# A nanobody against the helices and loop of a DUF5082 protein

The surface this nanobody covers consists of two helical stretches and their connecting loop, where exposed hydrophobic side chains lie among glutamates. It belongs to a DUF5082 domain-containing protein from Hyphomicrobiales. All structures and binding outcomes here are computed, and none has been checked by experiment.

Target sequence: MLMGLFRQRSAERDRDNDMARAERIVKLLGEIRAELEQEKNGLRQRYDRTVENASTLTFAIDGEGESDWSNRKLKDLESGMVYCEKRTKSIARFDAEIAELQGMAEKLLARRKS

Starting nanobody: QVQLVESGGGLVQAGGSLRLSCAASGITSSDSARGWYRQAPGKERELVAGILIRIGATYYADSVKGRFTISRDNAKNTVYLQMNSLKPEDTAVYYCAARGYGGSNRLYWGQGTQVTVSS

Folding the sequences together gives this model.
Amino acid sequence: MLMGLFRQRSAERDRDNDMARAERIVKLLGEIRAELEQEKNGLRQRYDRTVENASTLTFAIDGEGESDWSNRKLKDLESGMVYCEKRTKSIARFDAEIAELQGMAEKLLARRKS
Amino acid sequence: QVQLVESGGGLVQAGGSLRLSCAASGITSSDSARGWYRQAPGKERELVAGILIRIGATYYADSVKGRFTISRDNAKNTVYLQMNSLKPEDTAVYYCAARGYGGSNRLYWGQGTQVTVSS
Repeated sequence: MLMGLFRQRSAERDRDNDMARAERIVKLLGEIRAELEQEKNGLRQRYDRTVENASTLTFAIDGEGESDWSNRKLKDLESGMVYCEKRTKSIARFDAEIAELQGMAEKLLARRKS
Repeated sequence: QVQLVESGGGLVQAGGSLRLSCAASGITSSDSARGWYRQAPGKERELVAGILIRIGATYYADSVKGRFTISRDNAKNTVYLQMNSLKPEDTAVYYCAARGYGGSNRLYWGQGTQVTVSS
């Protein structure tokens, strides 16, 4: 009688501990995905500003006699655009991998709750 | 010698569409930036859309975003401006312009094509 109650308390604690571990995994993956989304939004804003700056410099009507400085600035701006595009694609690939892990972790949690 | 020849202008009713073309010679598509400017009577010439050919980035003035699309055909050395949902305030002479990266920094101009949008 007392032995059965002790075993029930121990098994329940072990189940609660494992459920809490599964919940931490699900939460962490969600936090990472939110961070990736914020970084992607920042890259979009940087890309848009960089395109505007490059366009202003490229299409200035009274910019005859453009210097080597202007051409180097344009190359720097174009490199920034390429970086933003490359990083955005990298984020999208990584987020897809994290989403797959999140689905697996959610199944793990669901099994613990049943 | 750099030549830019615009075509596709005309009269259209508000809400209609036009496609402008700009064929270039004497400058390569891969080494230039291309743009469309417009000038309405009594106003200064303004940049409407641009394409930075090296990386393919596009720029649009706020007044035309979502309605106008710039594109290119490198094989024909031609850029296009697709103008949708036209408004009377889009009425202007539209100019094609080109600038090469490096070397000469001057902006080359076409002769312009009239676009008239009626109410």

Numbering runs sequentially along each chain, without an antibody scheme. Target residues are always labelled as such; all others belong to the binder, in its framework or its binding loops, CDR1 to CDR3. Each candidate is made from the running best, initially the starting nanobody, and its mutations carry forward only where stated.

## CDR2 and CDR1 along the helices

Candidate 1 has tryptophan in place of Tyr59, a CDR2 residue resting against target Glu52 and Ser55. The mutation is predicted to boost binding and is kept. Tryptophan retains both contacts, while Arg99 and Asn105 gain hydrogen bonds to the target backbone. The larger ring may cover the helix more fully.

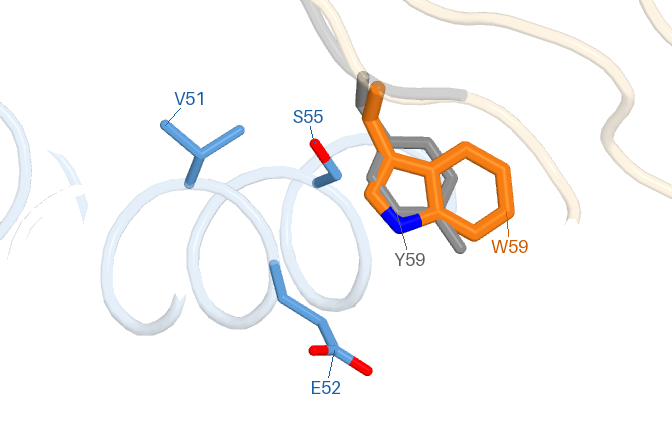
Tryptophan (orange) in place of Tyr59 (gray), beside target Val51, Glu52 and Ser55 (blue). The close-ups each come from a single predicted structure, whose polar contacts are dashed; the discussion ignores those that don't recur across predictions.

Candidate 2 puts valine in place of Ile55, which touches target Glu78 and Met81 from CDR2. Predicted affinity is higher, making this the running best. Valine keeps only target Glu78, but Trp59 now reaches target Val51 and Tyr101 meets target Leu74. Although some other contacts lapse, the shorter side chain may let its neighbours settle.

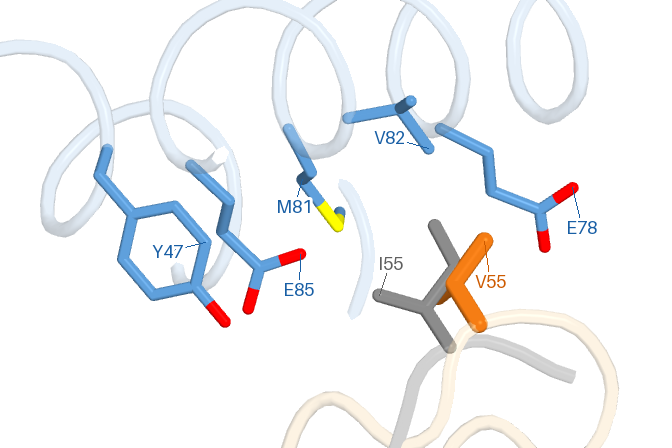
Valine in place of Ile55, near target Glu78, Met81 and Val82.

Candidate 3 carries serine in place of Ala33, a CDR1 residue lying against target Phe59. It is predicted to bind worse. Serine still touches that ring, but framework Tyr37 no longer does, suggesting that a hydroxyl disturbs this hydrophobic cluster.

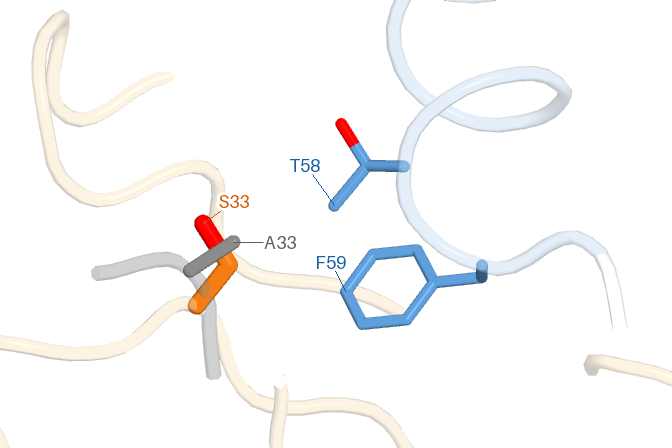
Serine in place of Ala33, with target Thr58 and Phe59.

## The CDRs around target Phe59 and its flanks

Candidate 4 combines arginine in place of Gly50, glutamine in place of Gly102 and threonine in place of Asn105. Gly50 grazes target Phe59, Gly102 has no stable partner, and Asn105 contacts target Glu66. Predicted affinity is far lower. No reliable binding arrangement emerges; arginine may crowd target Phe59, but its effect is not isolated.

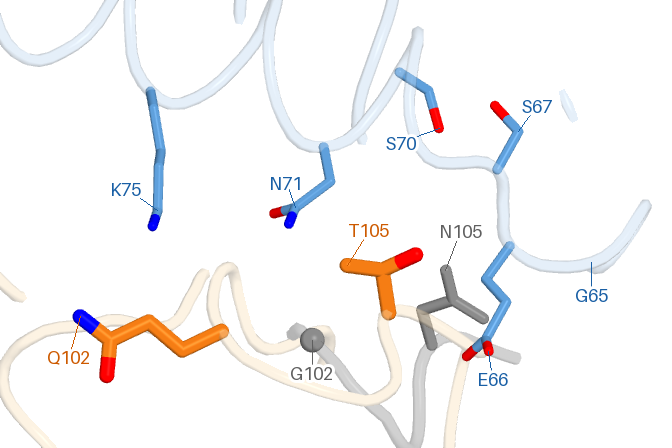
Threonine in place of Asn105 and glutamine in place of Gly102, near target Glu66, Ser67 and Asn71.

Candidate 5 has valine in place of Gly35, asparagine in place of Trp59 and valine in place of Arg99. Gly35 skims target Phe59, Trp59 covers target Val51, Glu52 and Ser55, and Arg99 in CDR3 hydrogen-bonds to the backbone of target Thr58 and Ala60. The set is predicted to diminish binding greatly. The binder cannot be placed with confidence, plausibly because two large contact residues disappear together.

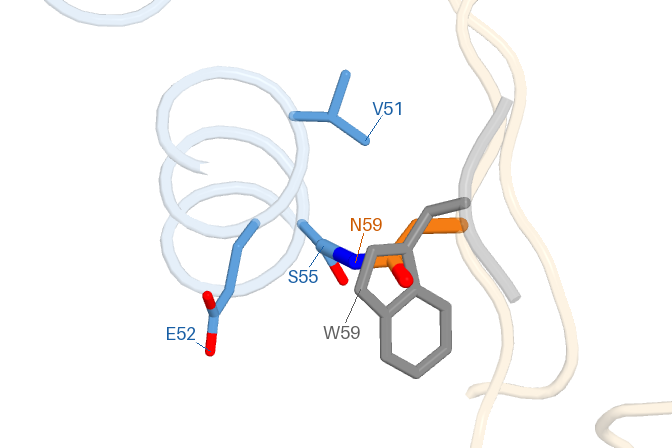
Asparagine in place of Trp59, with target Val51, Glu52 and Ser55.

Candidate 6 brings tyrosine in place of Arg34, glycine in place of Ile51 and threonine in place of Tyr101. The first two positions hardly reach target Phe59, while Tyr101 leans on target Leu74. This design is predicted to bind worse. Threonine finds no lasting partner, and Trp59 loses its hydrogen bond to target Glu52. Either loss could matter, as could added flexibility at Gly51.

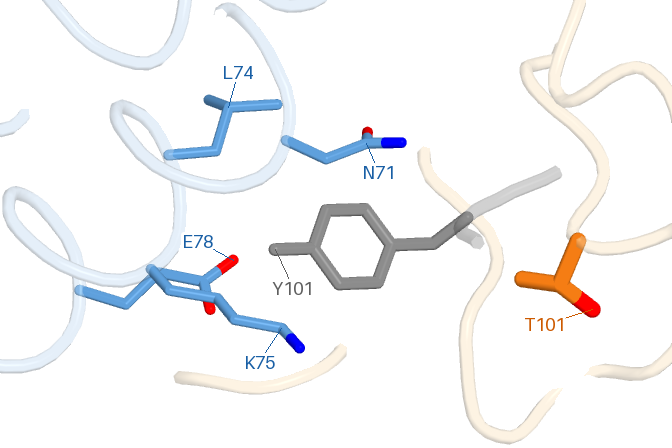
Threonine in place of Tyr101, near target Asn71, Leu74 and Lys75.

## CDR3 at target Leu74 and Glu66

Candidate 7 has leucine in place of Tyr101, the ring adjoining target Leu74. Predicted affinity is about the same. Leucine preserves that contact, so a sizeable hydrophobic side chain appears sufficient, without a ring or hydroxyl.

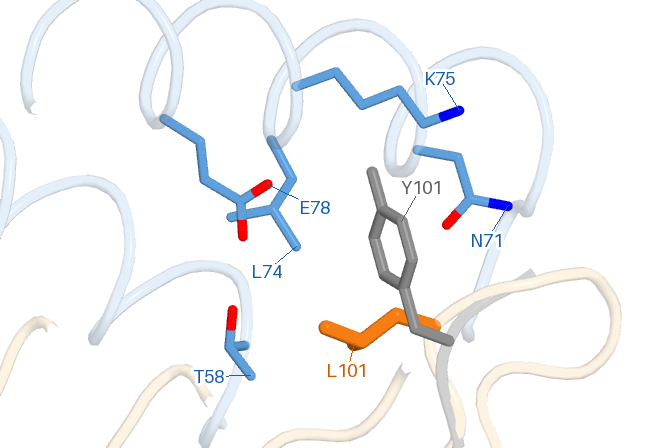
Leucine in place of Tyr101, near target Asn71, Leu74 and Glu78.

Candidate 8 isolates threonine in place of Asn105, which sits against target Glu66. Predicted binding is essentially unchanged. Threonine hydrogen-bonds to the backbone of target Glu64 and Gly65 and touches target Ser67; these bonds may merely repay the cost of displacing water. The result points to the glycine replacements, or the combination, as the problem in candidate 4.

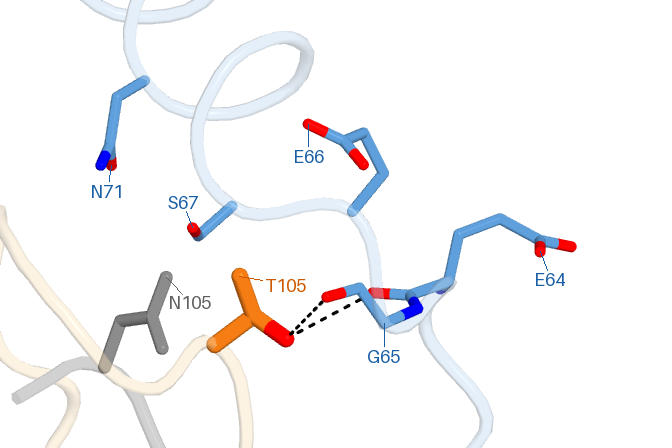
Threonine in place of Asn105, beside target Glu64, Gly65, Glu66 and Ser67.

## Charged and aromatic positions across both helices

Candidate 9 puts serine in place of Arg54, the CDR2 residue forming a salt bridge with target Glu78. The mutation is predicted to diminish binding. Serine offers a hydrogen bond instead, and Tyr101 parts from target Leu74. A neutral hydroxyl probably complements the carboxylate less well than a positive charge.

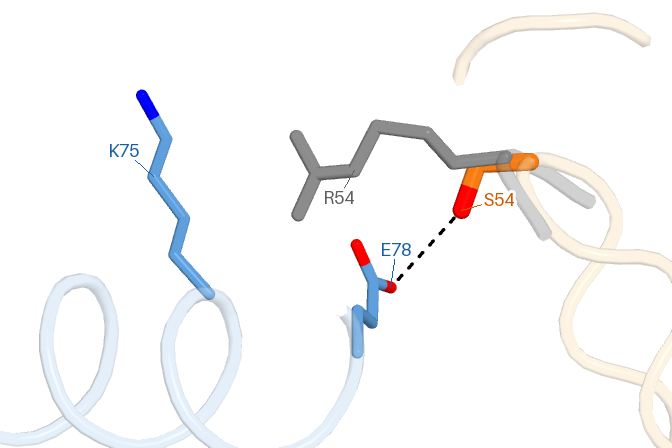
Serine in place of Arg54, with target Lys75 and Glu78.

Candidate 10 combines methionine in place of Arg34, threonine in place of Arg99 and lysine in place of Arg106. Of the three arginines, only Arg99 engages firmly, at target Thr58 and Ala60. Predicted affinity is lower. The binder shifts, and all three new residues make only glancing contact. Threonine is probably too short to reproduce arginine's bonds to the target backbone.

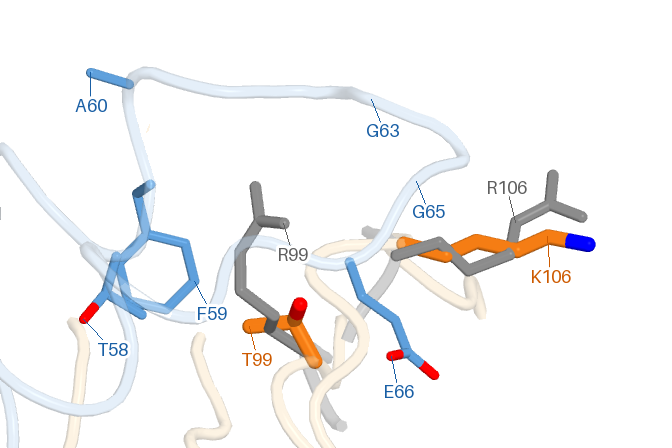
Threonine in place of Arg99 and lysine in place of Arg106, near target Thr58, Ala60 and Gly63.

Candidate 11 returns tyrosine in place of Trp59, which spans target Val51, Glu52 and Ser55. The reversion is predicted to bind worse. Tyrosine lacks both the contact with target Val51 and the hydrogen bond to target Glu52, suggesting that tryptophan's breadth and ring NH suit this helix.

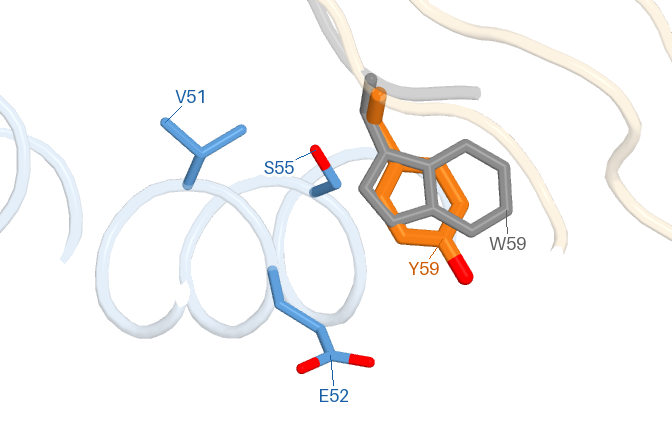
Tyrosine in place of Trp59, with target Val51, Glu52 and Ser55.

Candidate 12 has proline in place of Arg34, tryptophan in place of Arg99 and asparagine in place of Tyr101. The old residues respectively brush target Phe59, bond to target Thr58 and Ala60, and touch target Leu74. Together the mutations are predicted to diminish binding. Pro34 and Asn101 lack steady contacts, while Trp99 lies among target Ile61, Asn71 and Leu74. The binder moves, and the likely cost is that Ala33 and Tyr37 release target Phe59.

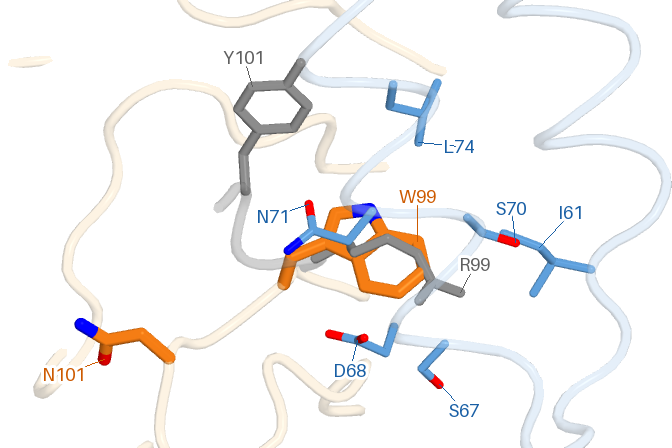
Tryptophan in place of Arg99 and asparagine in place of Tyr101, near target Ile61, Asn71 and Leu74, with the old binder overlaid on the new pose.

Candidate 13 carries valine in place of Arg34, aspartate in place of Gly100 and leucine in place of Tyr101. Arg34 grazes target Phe59, Gly100 has no regular partner, and Tyr101 meets target Leu74. It is predicted to bind better and becomes the running best. Contacts at the mutated positions are unchanged, but Leu52 gains target Phe59, and Arg99 trades its backbone bond at target Ala60 for one at target Gly65. Since Leu101 alone is neutral, the gain probably involves Val34 or Asp100, perhaps through loop shape.

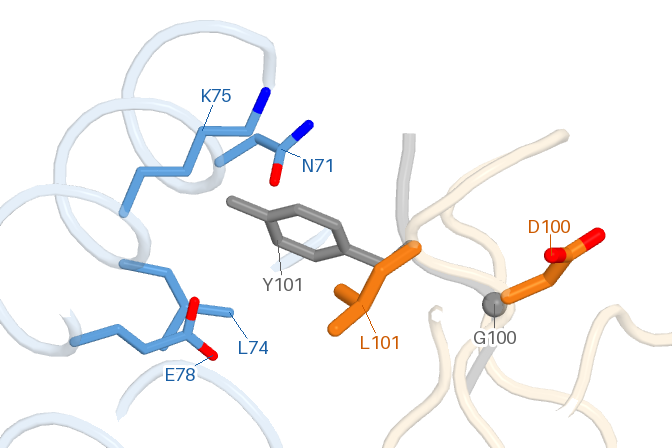
Leucine in place of Tyr101 and aspartate in place of Gly100, near target Asn71, Leu74 and Lys75.

Candidate 14 has arginine in place of Val34, phenylalanine in place of Leu52 and tyrosine in place of Trp59. Val34 skims target Phe59, Leu52 nestles against target Thr58, Phe59 and Met81, and Trp59 covers target Val51, Glu52 and Ser55. Predicted affinity is much lower. Phe52 exchanges target Met81 for target Ala54 and Leu74, while Tyr59 holds only target Ser55. Losing tryptophan likely contributes, as in candidate 11, and phenylalanine's bulk may add to the cost.

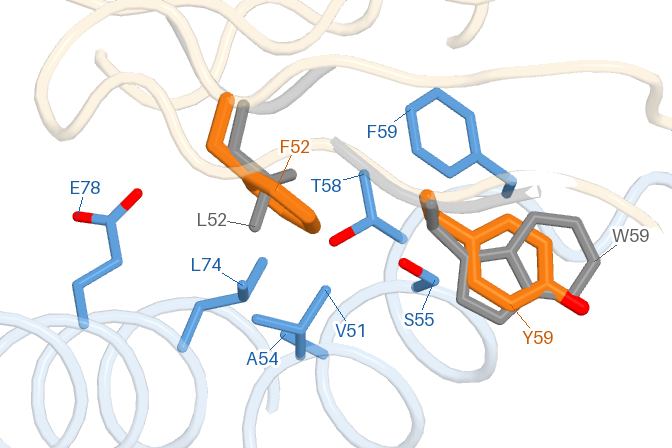
Phenylalanine in place of Leu52 and tyrosine in place of Trp59, with target Ala54, Ser55, Thr58 and Leu74.

Candidate 15 puts aspartate in place of Val55, which adjoins target Glu78. The mutation is predicted to diminish binding sharply. No dependable complex is obtained, but repulsion between neighbouring carboxylates is a likely cause.

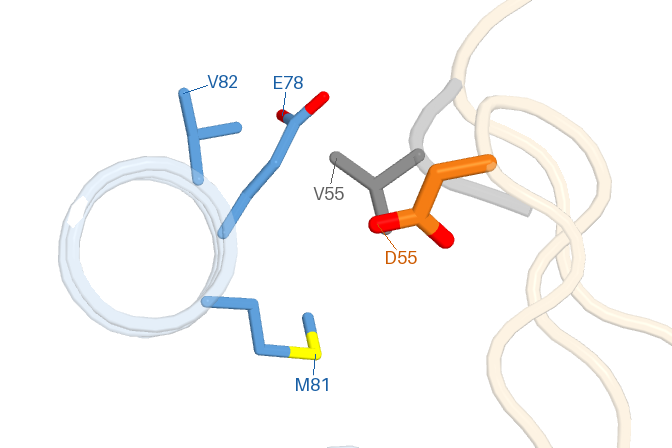
Aspartate in place of Val55, near target Glu78, Met81 and Val82.

## CDR3 and the framework around the target loop

Candidate 16 combines valine in place of Arg54, tyrosine in place of Arg99 and lysine in place of Arg106. These arginines respectively pair with target Glu78, bond to the backbone of target Thr58 and Gly65, and touch target Glu66. It is predicted to bind far worse. The binder shifts, Tyr99 meets target Ile61 and Asn71, and Val54 and Lys106 scarcely reach the target. Losing the salt bridge, the backbone bonds and the hold of Ala33 and Tyr37 on target Phe59 probably adds up.

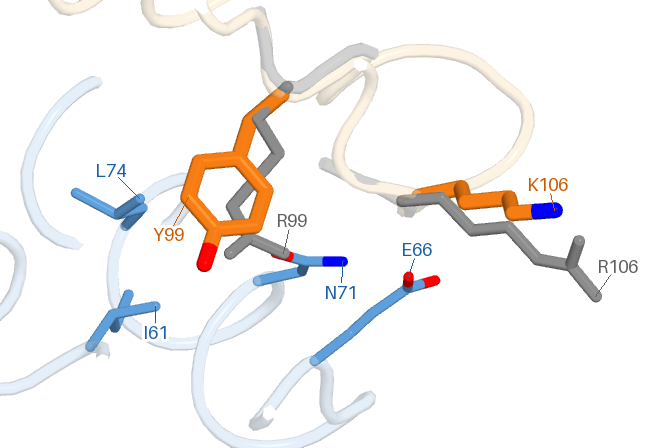
Tyrosine in place of Arg99 and lysine in place of Arg106, near target Ile61, Glu66 and Asn71, with the old binder overlaid on the new pose.

Candidate 17 brings aspartate in place of Gly50, alanine in place of Ile51 and isoleucine in place of Leu107. The first two positions lightly touch target Phe59, and the Leu107 backbone hydrogen-bonds to target Glu66. Predicted affinity is far lower. Asp50 bonds to target Ser55 and Ile107 reaches target Phe59, but Ala33 leaves that ring and Tyr37 loses its backbone bond there. A charge beside the hydrophobic cluster may be responsible, though it is not tested alone.

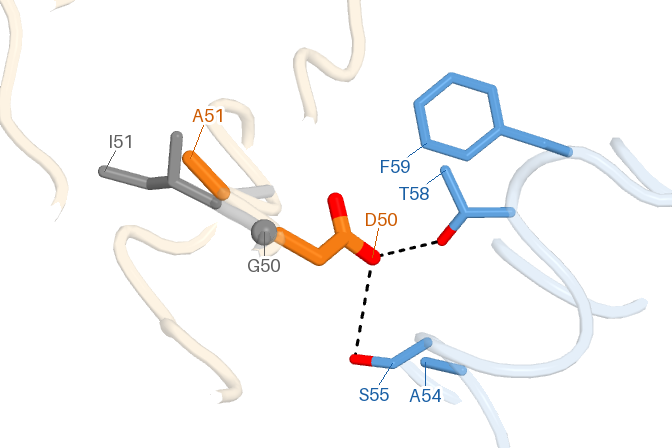
Aspartate in place of Gly50 and alanine in place of Ile51, with target Ser55, Thr58 and Phe59.

Candidate 18 has aspartate in place of Gly35, aspartate in place of Asn105 and glycine in place of Leu107. Gly35 brushes target Phe59, Asn105 bonds to the backbone of target Gly65 and Glu66, and Leu107 also bonds to that glutamate. Predicted binding stays about level. The binder repositions, drawing Ala33 and Tyr37 off target Phe59 and bringing Asp105 near the like-charged target Asp68. A new salt bridge from Asp31 to target Lys75 may compensate, but the contacts do not readily explain the result.

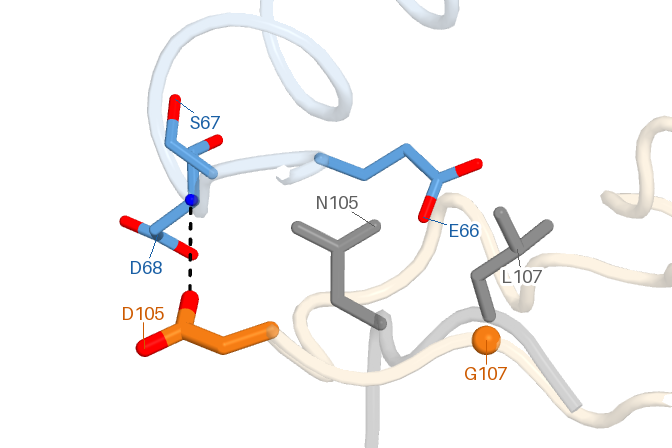
Aspartate in place of Asn105 and glycine in place of Leu107, near target Glu66, Ser67 and Asp68, with the old binder overlaid on the new pose.

## The whole interface

The overall best is candidate 13, whose changes from the start are Val34, Val55, Trp59, Asp100 and Leu101. It is predicted to bind far better than the starting nanobody, with moderate confidence in the modelled interface.

Final sequence: QVQLVESGGGLVQAGGSLRLSCAASGITSSDSAVGWYRQAPGKERELVAGILIRVGATWYADSVKGRFTISRDNAKNTVYLQMNSLKPEDTAVYYCAARDLGGSNRLYWGQGTQVTVSS

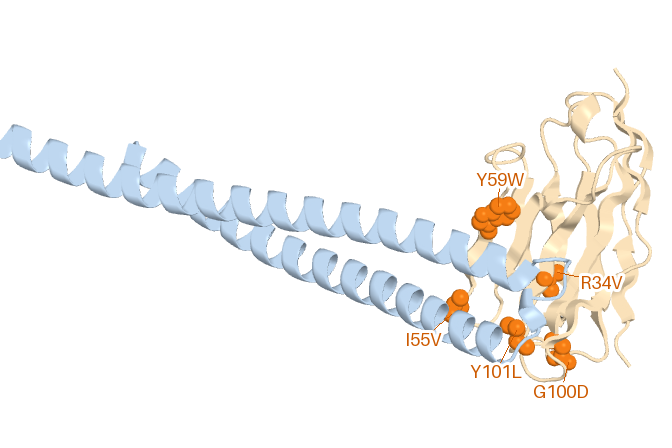
The final complex, with the target pale blue, the binder pale orange and side chains that differ from the start as orange spheres.

The predictions favor a hydrophobic cradle for target Phe59 and Ile61, built from Ala33, Tyr37, Leu47, Leu52 and Trp109. On one helix they prefer Trp59 over tyrosine against target Val51 and Glu52. On the other they favor positive Arg54 and small, nonpolar Val55 at target Glu78, with leucine or tyrosine at binder position 101 against target Leu74. Between them, the long Arg99 side chain donates hydrogen bonds to the target backbone, while binder position 105 accepts asparagine or threonine.

The predictions argue against an acid at binder position 55 and serine at 33 or 54. Replacing Gly50 or Arg99 also looks unfavorable, although that evidence comes only from combined mutations. New contacts elsewhere seldom make up, in predicted affinity, for loosening the hold on target Phe59.